Interviewer: The target is a bacterial DUF433 domain-containing protein.

Target sequence: MHNNKILYNGLKIERTDHPHIVRVSGVGGGEPIIMGTRIMVRTIIEQYQMGSSVEEILWDYPNLTSAQVHDALSYYHDHKAEMDAILAQATYEYWQPVILQLGTHHAKTVSQ

Starting minibinder: QKPSKFEEKYLKQAIAKAKLVVEALENITDEEEKLEKIKDAVEKMPFSKNQGNEFKELVVELAKILIKGKSEEELEKELLQ

The predicted pose of the binder on its target:
């Protein structure tokens, strides 16, 4: 038997309209996560939309159930605006340093 | 290290907007003046609701790179491999 209060260091669990999806302040920056884990819904969505099947996701995350993974996918569709904003922010954070670094090196190279 | 399909789509959209910014500034011949006008050009362009201020920041930086002579094709090759 495992206790979510121990996993989350006693932090308050905010339930959502999905039985397997919660928010915990300080875990994943407060993003939706799978209850009983520290795995963000965003992580599941990214892998699924890159072409991973639910079975392949379960291989990578063997402590998850099929119900948890499907609930994360269902949460995305029920909360699309929220999740699209979360994905956009993460994508900005991916590109911003790369683009700034490229602009710095290009400024030192002869432009053509 | 490889970008996801989400990251790739986001970048291509930003580059497409940056290309339009450069086109909007084509009547300016002085490179430094073009660079100074990028932010104003971006603020006057239409964007989708999910293309917020952070997306626009990247459009500005990409437009600077294009103005300084790198082609759209070179930019995609270097960022997407």
């Amino acid at each position: 038997m495992h206790n979510n209060k121990i996993l989350y260091n006693g932090l308050k669990i905010e339930r959502t309209d999905h039985p397997h999806i919660v928010r915990v302040s300080g875990v994943g920056g407060g993003e939706p996560i799978i209850m009983g884990t520290r795995i963000m819904v965003r992580t599941i969505i990214e892998q699924y939309q890159m072409g991973s099947s639910v079975e392949e996701i379960l291989w990578d995350y063997p402590n998850l159930t099929s119900a948890q993974v499907h609930d994360a996918l269902s949460y995305y569709h029920d909360h699309k605006a929220e999740m699209d904003a979360i994905l956009a922010q993460a994508t900005y954070e991916y590109w911003q340093p790369v683009i700034l670094q490229l602009g710095t090196h290009h400024a030192k190279t002869v432009s053509q | 290290q490889k970008p996801s399909k989400f990251e790739e789509k986001y970048l291509k959209q930003a580059i497409a907007k940056a290309k339009l910014v450069v086109e909007a500034l084509e009547n300016i011949t002085d490179e430094e003046e073009k660079l100074e006008k990028i932010k104003d050009a971006v603020e006057k362009m239409p964007f989708s609701k999910n293309q917020g201020n952070e997306f626009k920041e990247l459009v500005v930086e990409l437009a600077k790179i294009l103005i300084k002579g790198k082609s759209e094709e070179e930019l995609e090759k270097e960022l997407l491999q």

Nothing here is measured in a lab, and every structure and outcome is a computed prediction.

What does K68Q do, in the binder's third helix?

Designer: Predicted affinity stays about level. Lys68 only grazes the target's His106 and Ala107, while glutamine forms a backbone hydrogen bond with His106. That bond brings no evident benefit, so the starting design remains the reference, our best so far.

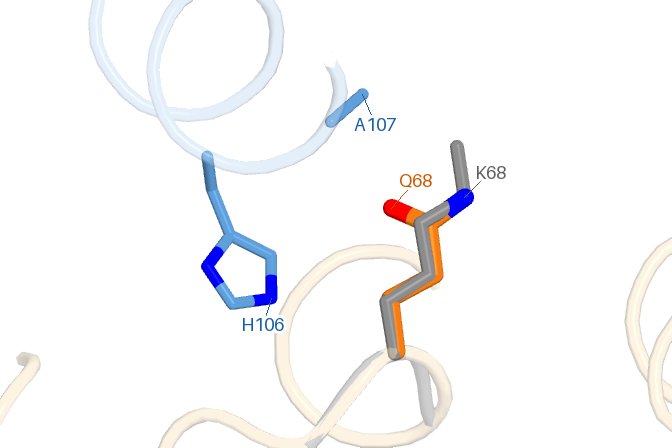
K68Q beside target His106 and Ala107, with the old side chain gray, the new one orange and target residues blue. Only one of the repeated predictions is pictured each time, with dashes for its possible hydrogen bonds; the text counts only contacts that most of the models share.

Interviewer: What about E7Q/L11M, in the first helix?

Designer: The predicted effect is neutral, and neither change is kept. Gln7 retains glutamate's contacts with target Tyr94 and Trp95 but loses Thr91. Met11 touches Trp95, as leucine does, and also reaches Ile99. The binder's Lys9 picks up target Met50.

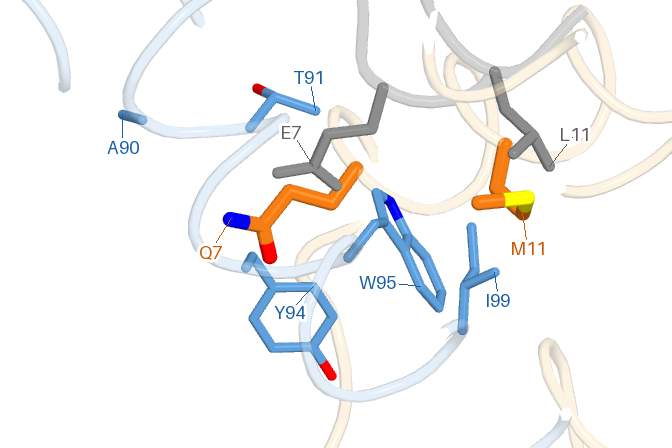
E7Q/L11M with target Thr91, Tyr94, Trp95 and Ile99.

Interviewer: And L58Q, in the third helix?

Designer: Predicted affinity falls sharply. Leu58 nestles among target Tyr92, Gln96 and Ile99, and with glutamine the binder can't be placed reliably. A polar amide is probably costly to bury in this largely hydrophobic spot. Leucine stays.

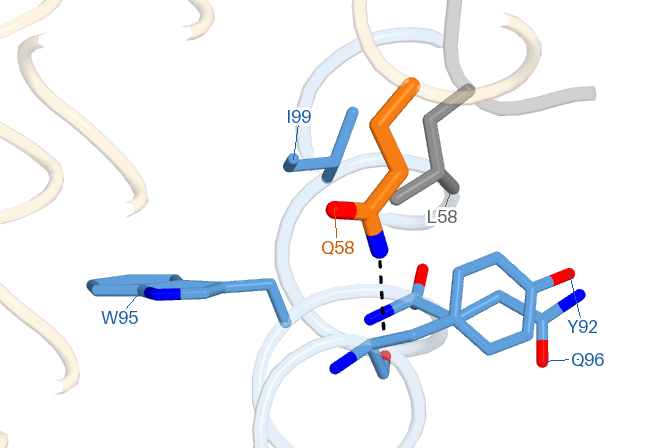
L58Q with target Tyr92, Trp95, Gln96 and Ile99.

Interviewer: How does E54L fare, one turn earlier?

Designer: This variant is predicted to bind better and becomes the reference. Glu54 rests against target Tyr92 alone, whereas leucine also reaches Ala88 and Gln89. A nonpolar side chain plausibly suits the methyl group and aromatic ring there better than a charge does. Binder Lys9 again meets target Met50.

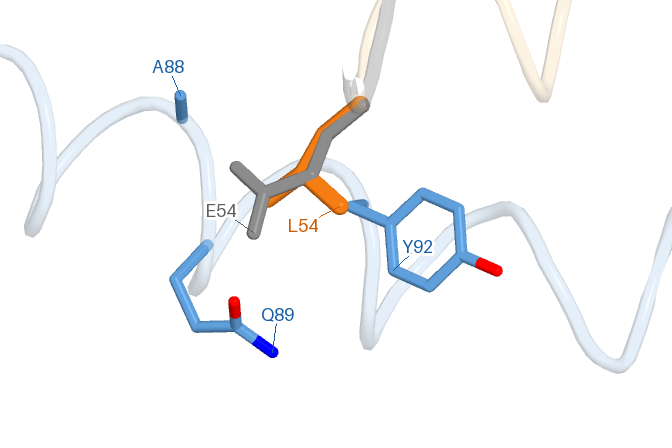
E54L with target Ala88, Gln89 and Tyr92.

Interviewer: What happens with E57D/L75F, in the third and fourth helices?

Designer: The predicted effect is strongly negative, so both are dropped. In the reference, Glu57 lies against target Tyr92 and hydrogen bonds to it, while Leu75 just brushes target Leu102. The variant has no dependable bound structure. Aspartate may be too short, or phenylalanine too bulky, but I can't separate the two.

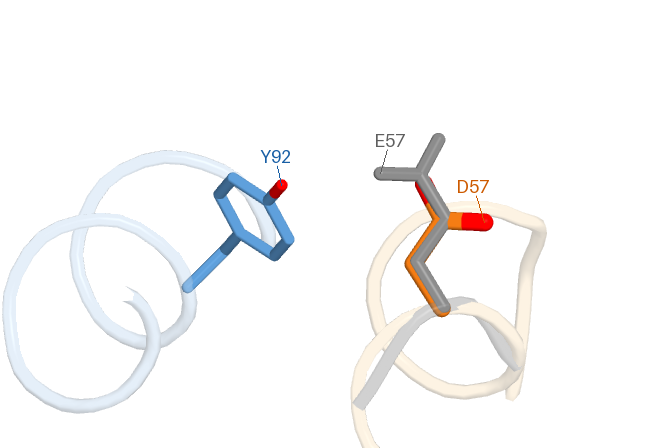
E57D beside target Tyr92, with the variant overlaid on the earlier pose.

Interviewer: Back at position 54, what does L54R do?

Designer: It is predicted to impair binding. Arginine keeps target Tyr92 and hydrogen bonds to Gln89, but gives up Ala88, and binder Leu58 loses target Trp95. With both glutamate and arginine behind leucine, nonpolar packing seems to matter most here. We keep Leu54.

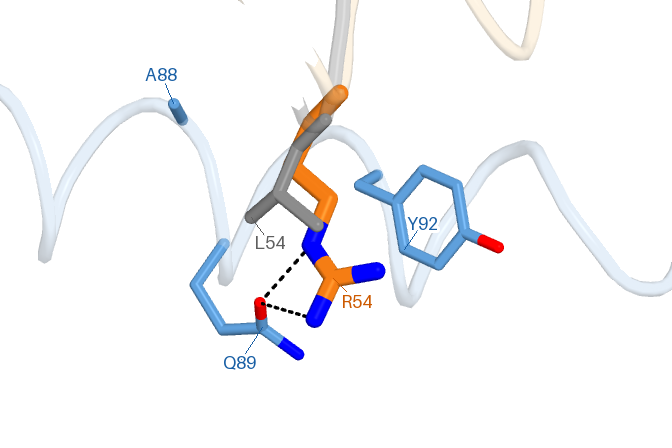
L54R with target Ala88, Gln89 and Tyr92.

Interviewer: And L11Q, in the first helix?

Designer: Predicted affinity falls. Glutamine still touches target Trp95, but the binder shifts. Despite new contacts elsewhere, its Gln1 and Pro3 let go of target Tyr94, and Pro3 also leaves Trp95. Since methionine is tolerated in the earlier pair, polarity beside the tryptophan ring may be the problem. The reference stands.

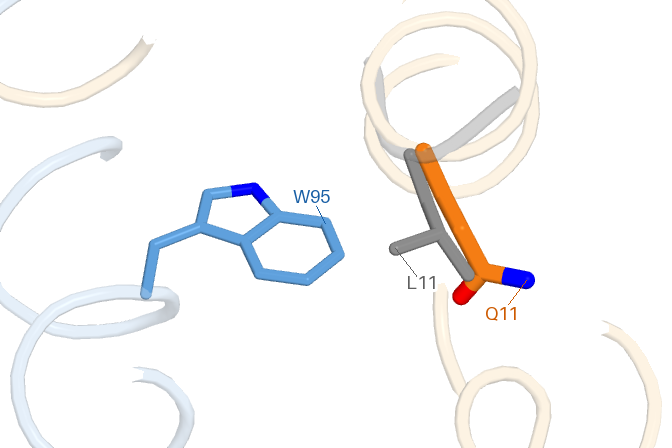
L11Q beside target Trp95.

Interviewer: What about L80V, near the binder's C-terminus?

Designer: The variant is predicted to bind much worse and is set aside. Leu80 sits against target Trp95, which the shorter valine hardly reaches, and binder Leu54 loses target Ala88. Being hydrophobic apparently isn't enough without the length.

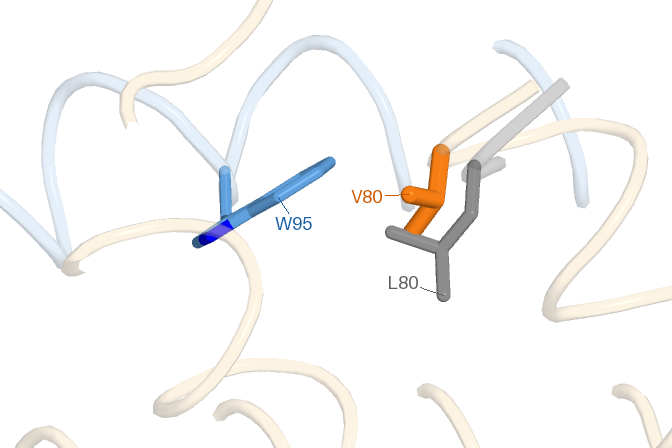
L80V beside target Trp95.

Interviewer: How about K5E/F6Y, at the start of the first helix?

Designer: Predicted affinity rises, and both changes join Leu54 in the reference. Lys5 leans on target Met50, while glutamate only skims it. Phe6 contacts target Glu46, Gln49 and Met50, and tyrosine trades Gln49 for Leu87. A ring with a hydroxyl may suit this partly polar patch, but neither change can be credited alone.

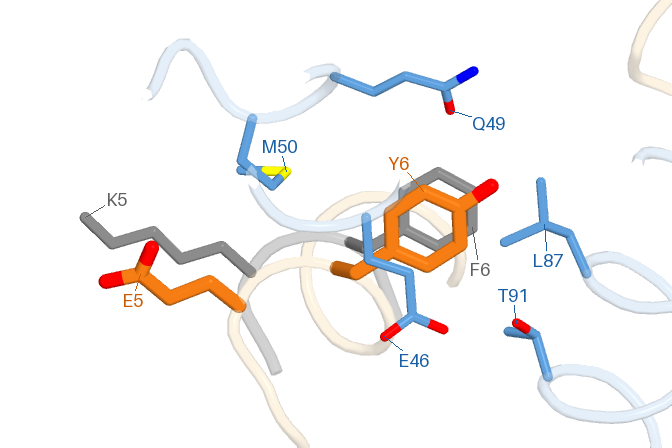
K5E/F6Y with target Glu46, Gln49, Met50 and Leu87.

Interviewer: What does E61Q do, in the third helix?

Designer: Its predicted effect is very negative. Glu61 lightly touches target Ile99 and Leu100, whereas glutamine lies against Leu102 in a shifted pose. The binder gains contacts elsewhere, but Gln1, Pro3 and Tyr6 lose target Tyr94, Trp95 and Leu87, respectively. Glutamate's sparse contacts don't explain so large an effect. It stays.

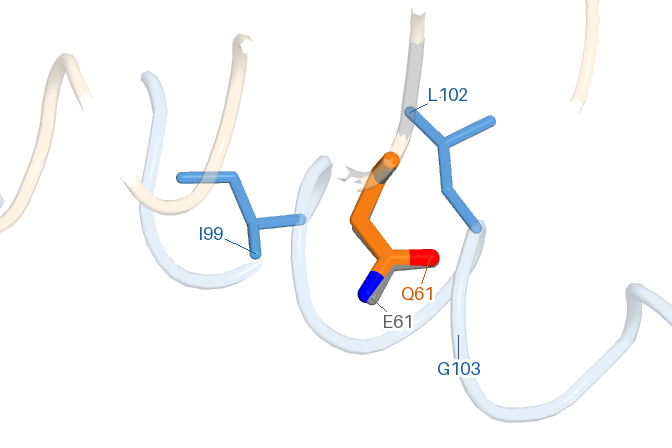
E61Q with target Ile99, Leu102 and Gly103.

Interviewer: And E57R?

Designer: Predicted affinity drops steeply, so the reference holds. Glutamate's hydrogen bond and packing with target Tyr92 give way to an arginine bond with Gln96 and contact with Ile99. The binder moves, shedding the same N-terminal contacts as with E61Q. Glutamate's reach and ability to accept a hydrogen bond may help fix the pose, which also fits the aspartate variant.

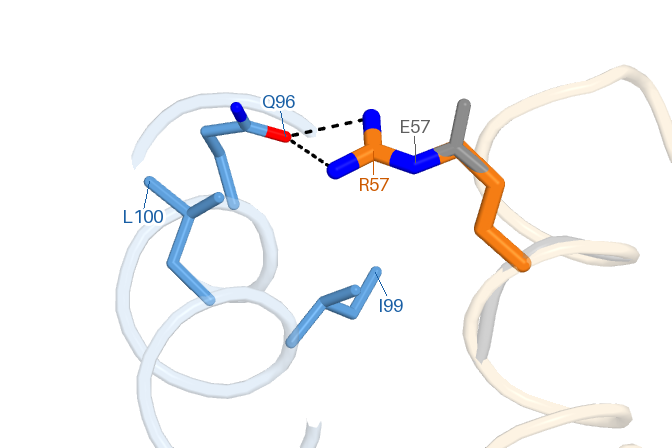
E57R with target Gln96, Ile99 and Leu100.

Interviewer: What comes of Y10V, in the first helix?

Designer: Predicted binding is essentially unchanged. Valine contacts target Thr91 just as tyrosine does, and binder Tyr6 now touches it too. The large ring seems dispensable, but without a gain the reference keeps Tyr10.

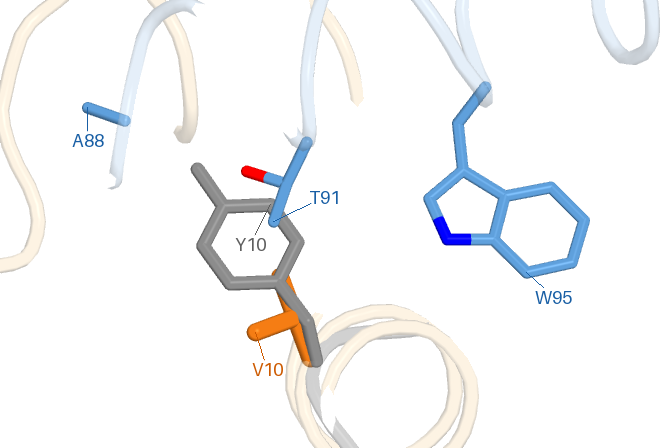
Y10V with target Ala88, Thr91 and Trp95.

Interviewer: And P3Y, in the N-terminal loop?

Designer: It is predicted to impair binding severely and isn't kept. Pro3 fits against target Tyr94 and Trp95, while tyrosine ends up grazing Arg42 and Glu46. The pose changes, and the backbone hydrogen bonds linking binder Gln1 to Tyr94 and binder Glu7 to Trp95 disappear. Proline's compact, rigid ring probably both shapes the loop and complements those aromatics.

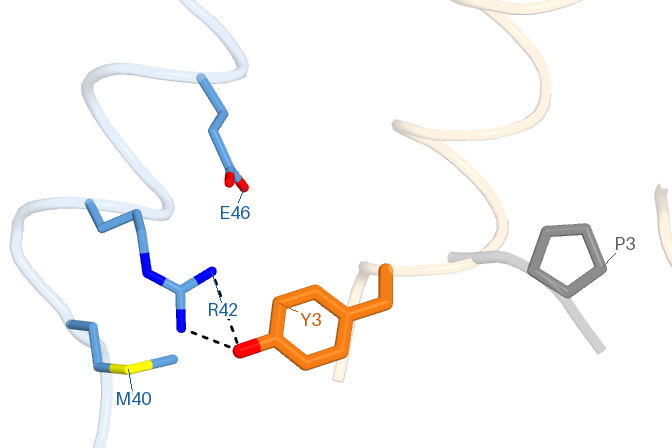
P3Y with target Met40, Arg42 and Glu46.

Interviewer: What does E7Q do by itself?

Designer: The predicted effect is positive, making this the reference. Like glutamate, Gln7 contacts target Tyr94 and has a backbone hydrogen bond with Trp95, but its packing moves from Trp95 to Thr91. Binder Ser4 gains a hydrogen bond to target Glu46. A neutral amide may sit more comfortably here. The earlier neutral result includes L11M and lacks the changes since adopted, so the benefit may depend on context.

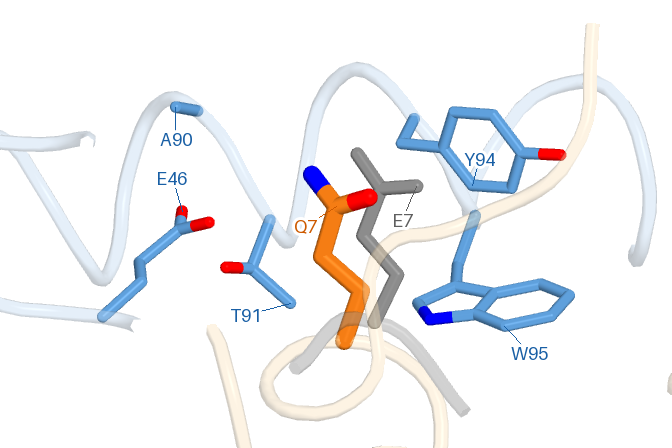
E7Q with target Glu46, Thr91, Tyr94 and Trp95.

Interviewer: How does L11M/K70L fare, in the first helix and the loop after the third?

Designer: Predicted affinity falls a long way, and we keep neither. Leu11 contacts target Trp95 and Lys70 contacts target Leu102 in the reference, but the variant yields no trustworthy pose. Methionine's earlier tolerance casts suspicion on K70L, though the surrounding sequence differs and neither change is isolated.

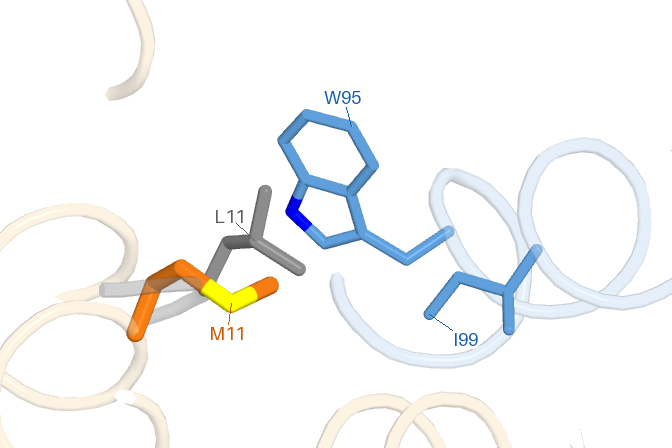
L11M with target Trp95 and Ile99, the variant overlaid on the earlier pose.

Interviewer: What about L62F/L79M, in the third and fourth helices?

Designer: This pair is predicted to bind far worse and is left out. Phe62 retains leucine's contact with target Ile99, and Met79 retains Trp95, Val98, Ile99 and Leu102. The losses are nearby, where binder Leu58 leaves target Trp95 and Gln96, and binder Ile65 leaves Leu102. Either new shape could be disturbing a closely fitted surface.

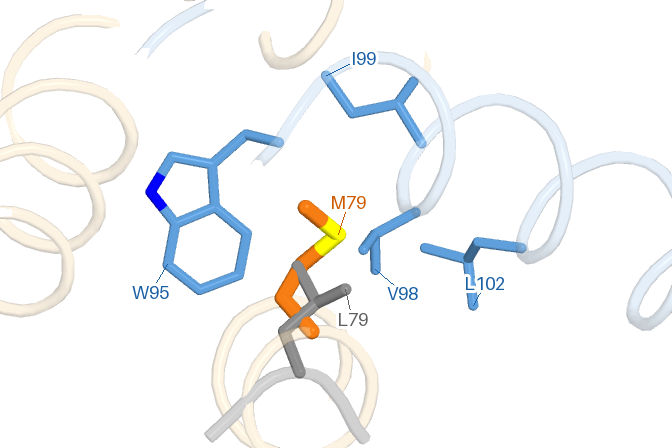
L79M with target Trp95, Val98, Ile99 and Leu102.

Interviewer: And E61I?

Designer: The predicted effect is heavily negative, so Glu61 remains. Glutamate contacts target Leu100, while isoleucine moves to Leu102 as the binder shifts. Binder Gln7 gains hydrogen bonds to target Thr91 and Trp95, but Pro3 loses Trp95, Ser4 loses Glu46 and Tyr6 loses Gln49. Both neutral replacements displace the binder, which suggests the charge matters, though the contacts don't show why.

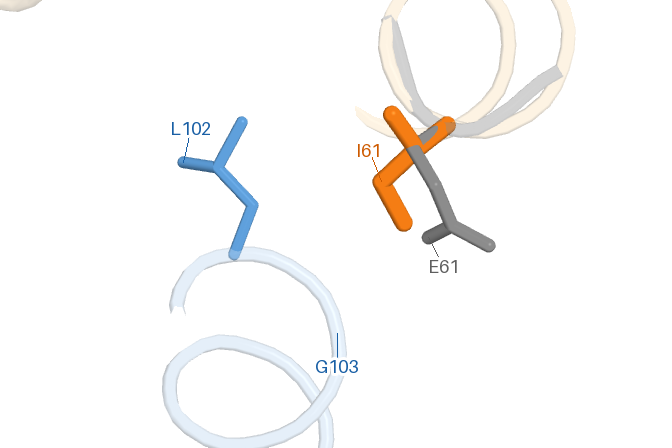
E61I with target Leu102 and Gly103.

Interviewer: Which design comes out best overall?

Designer: The one carrying K5E/F6Y/E7Q/E54L. It is predicted to bind far better than the start, with a confidently modelled interface.

Final sequence: QKPSEYQEKYLKQAIAKAKLVVEALENITDEEEKLEKIKDAVEKMPFSKNQGNLFKELVVELAKILIKGKSEEELEKELLQ

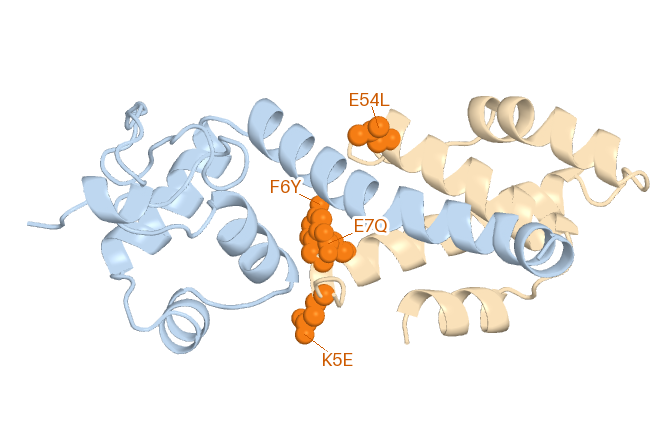
The final complex, with the target pale blue, the binder pale orange and side chains that differ from the start as orange spheres.

Interviewer: What does this target want from a binder?

Designer: The predictions favor close hydrophobic packing along its helical surface from Ala88 to Leu102, especially around Tyr92, Trp95 and Ile99. On the binder, that means leucine at 11, 54, 58 and 80, and probably at 62 and 79, although those two are only changed together.

At the N-terminus, they favor Pro3 against target Tyr94 and Trp95, neutral Gln7 beside Thr91, and the Glu5 and Tyr6 pair near Met50. Glutamate is preferred at binder position 57, where it hydrogen bonds to target Tyr92, and at 61, for less clear reasons. Binder positions 10 and 68 look more forgiving.

They argue against polar residues at binder positions 11, 54 and 58, a shorter side chain at 80, a bulky ring at 3, and replacing the glutamate at 57 or 61. A new hydrogen bond is no assurance of better predicted binding, particularly when the binder shifts and its N-terminus loses its hold.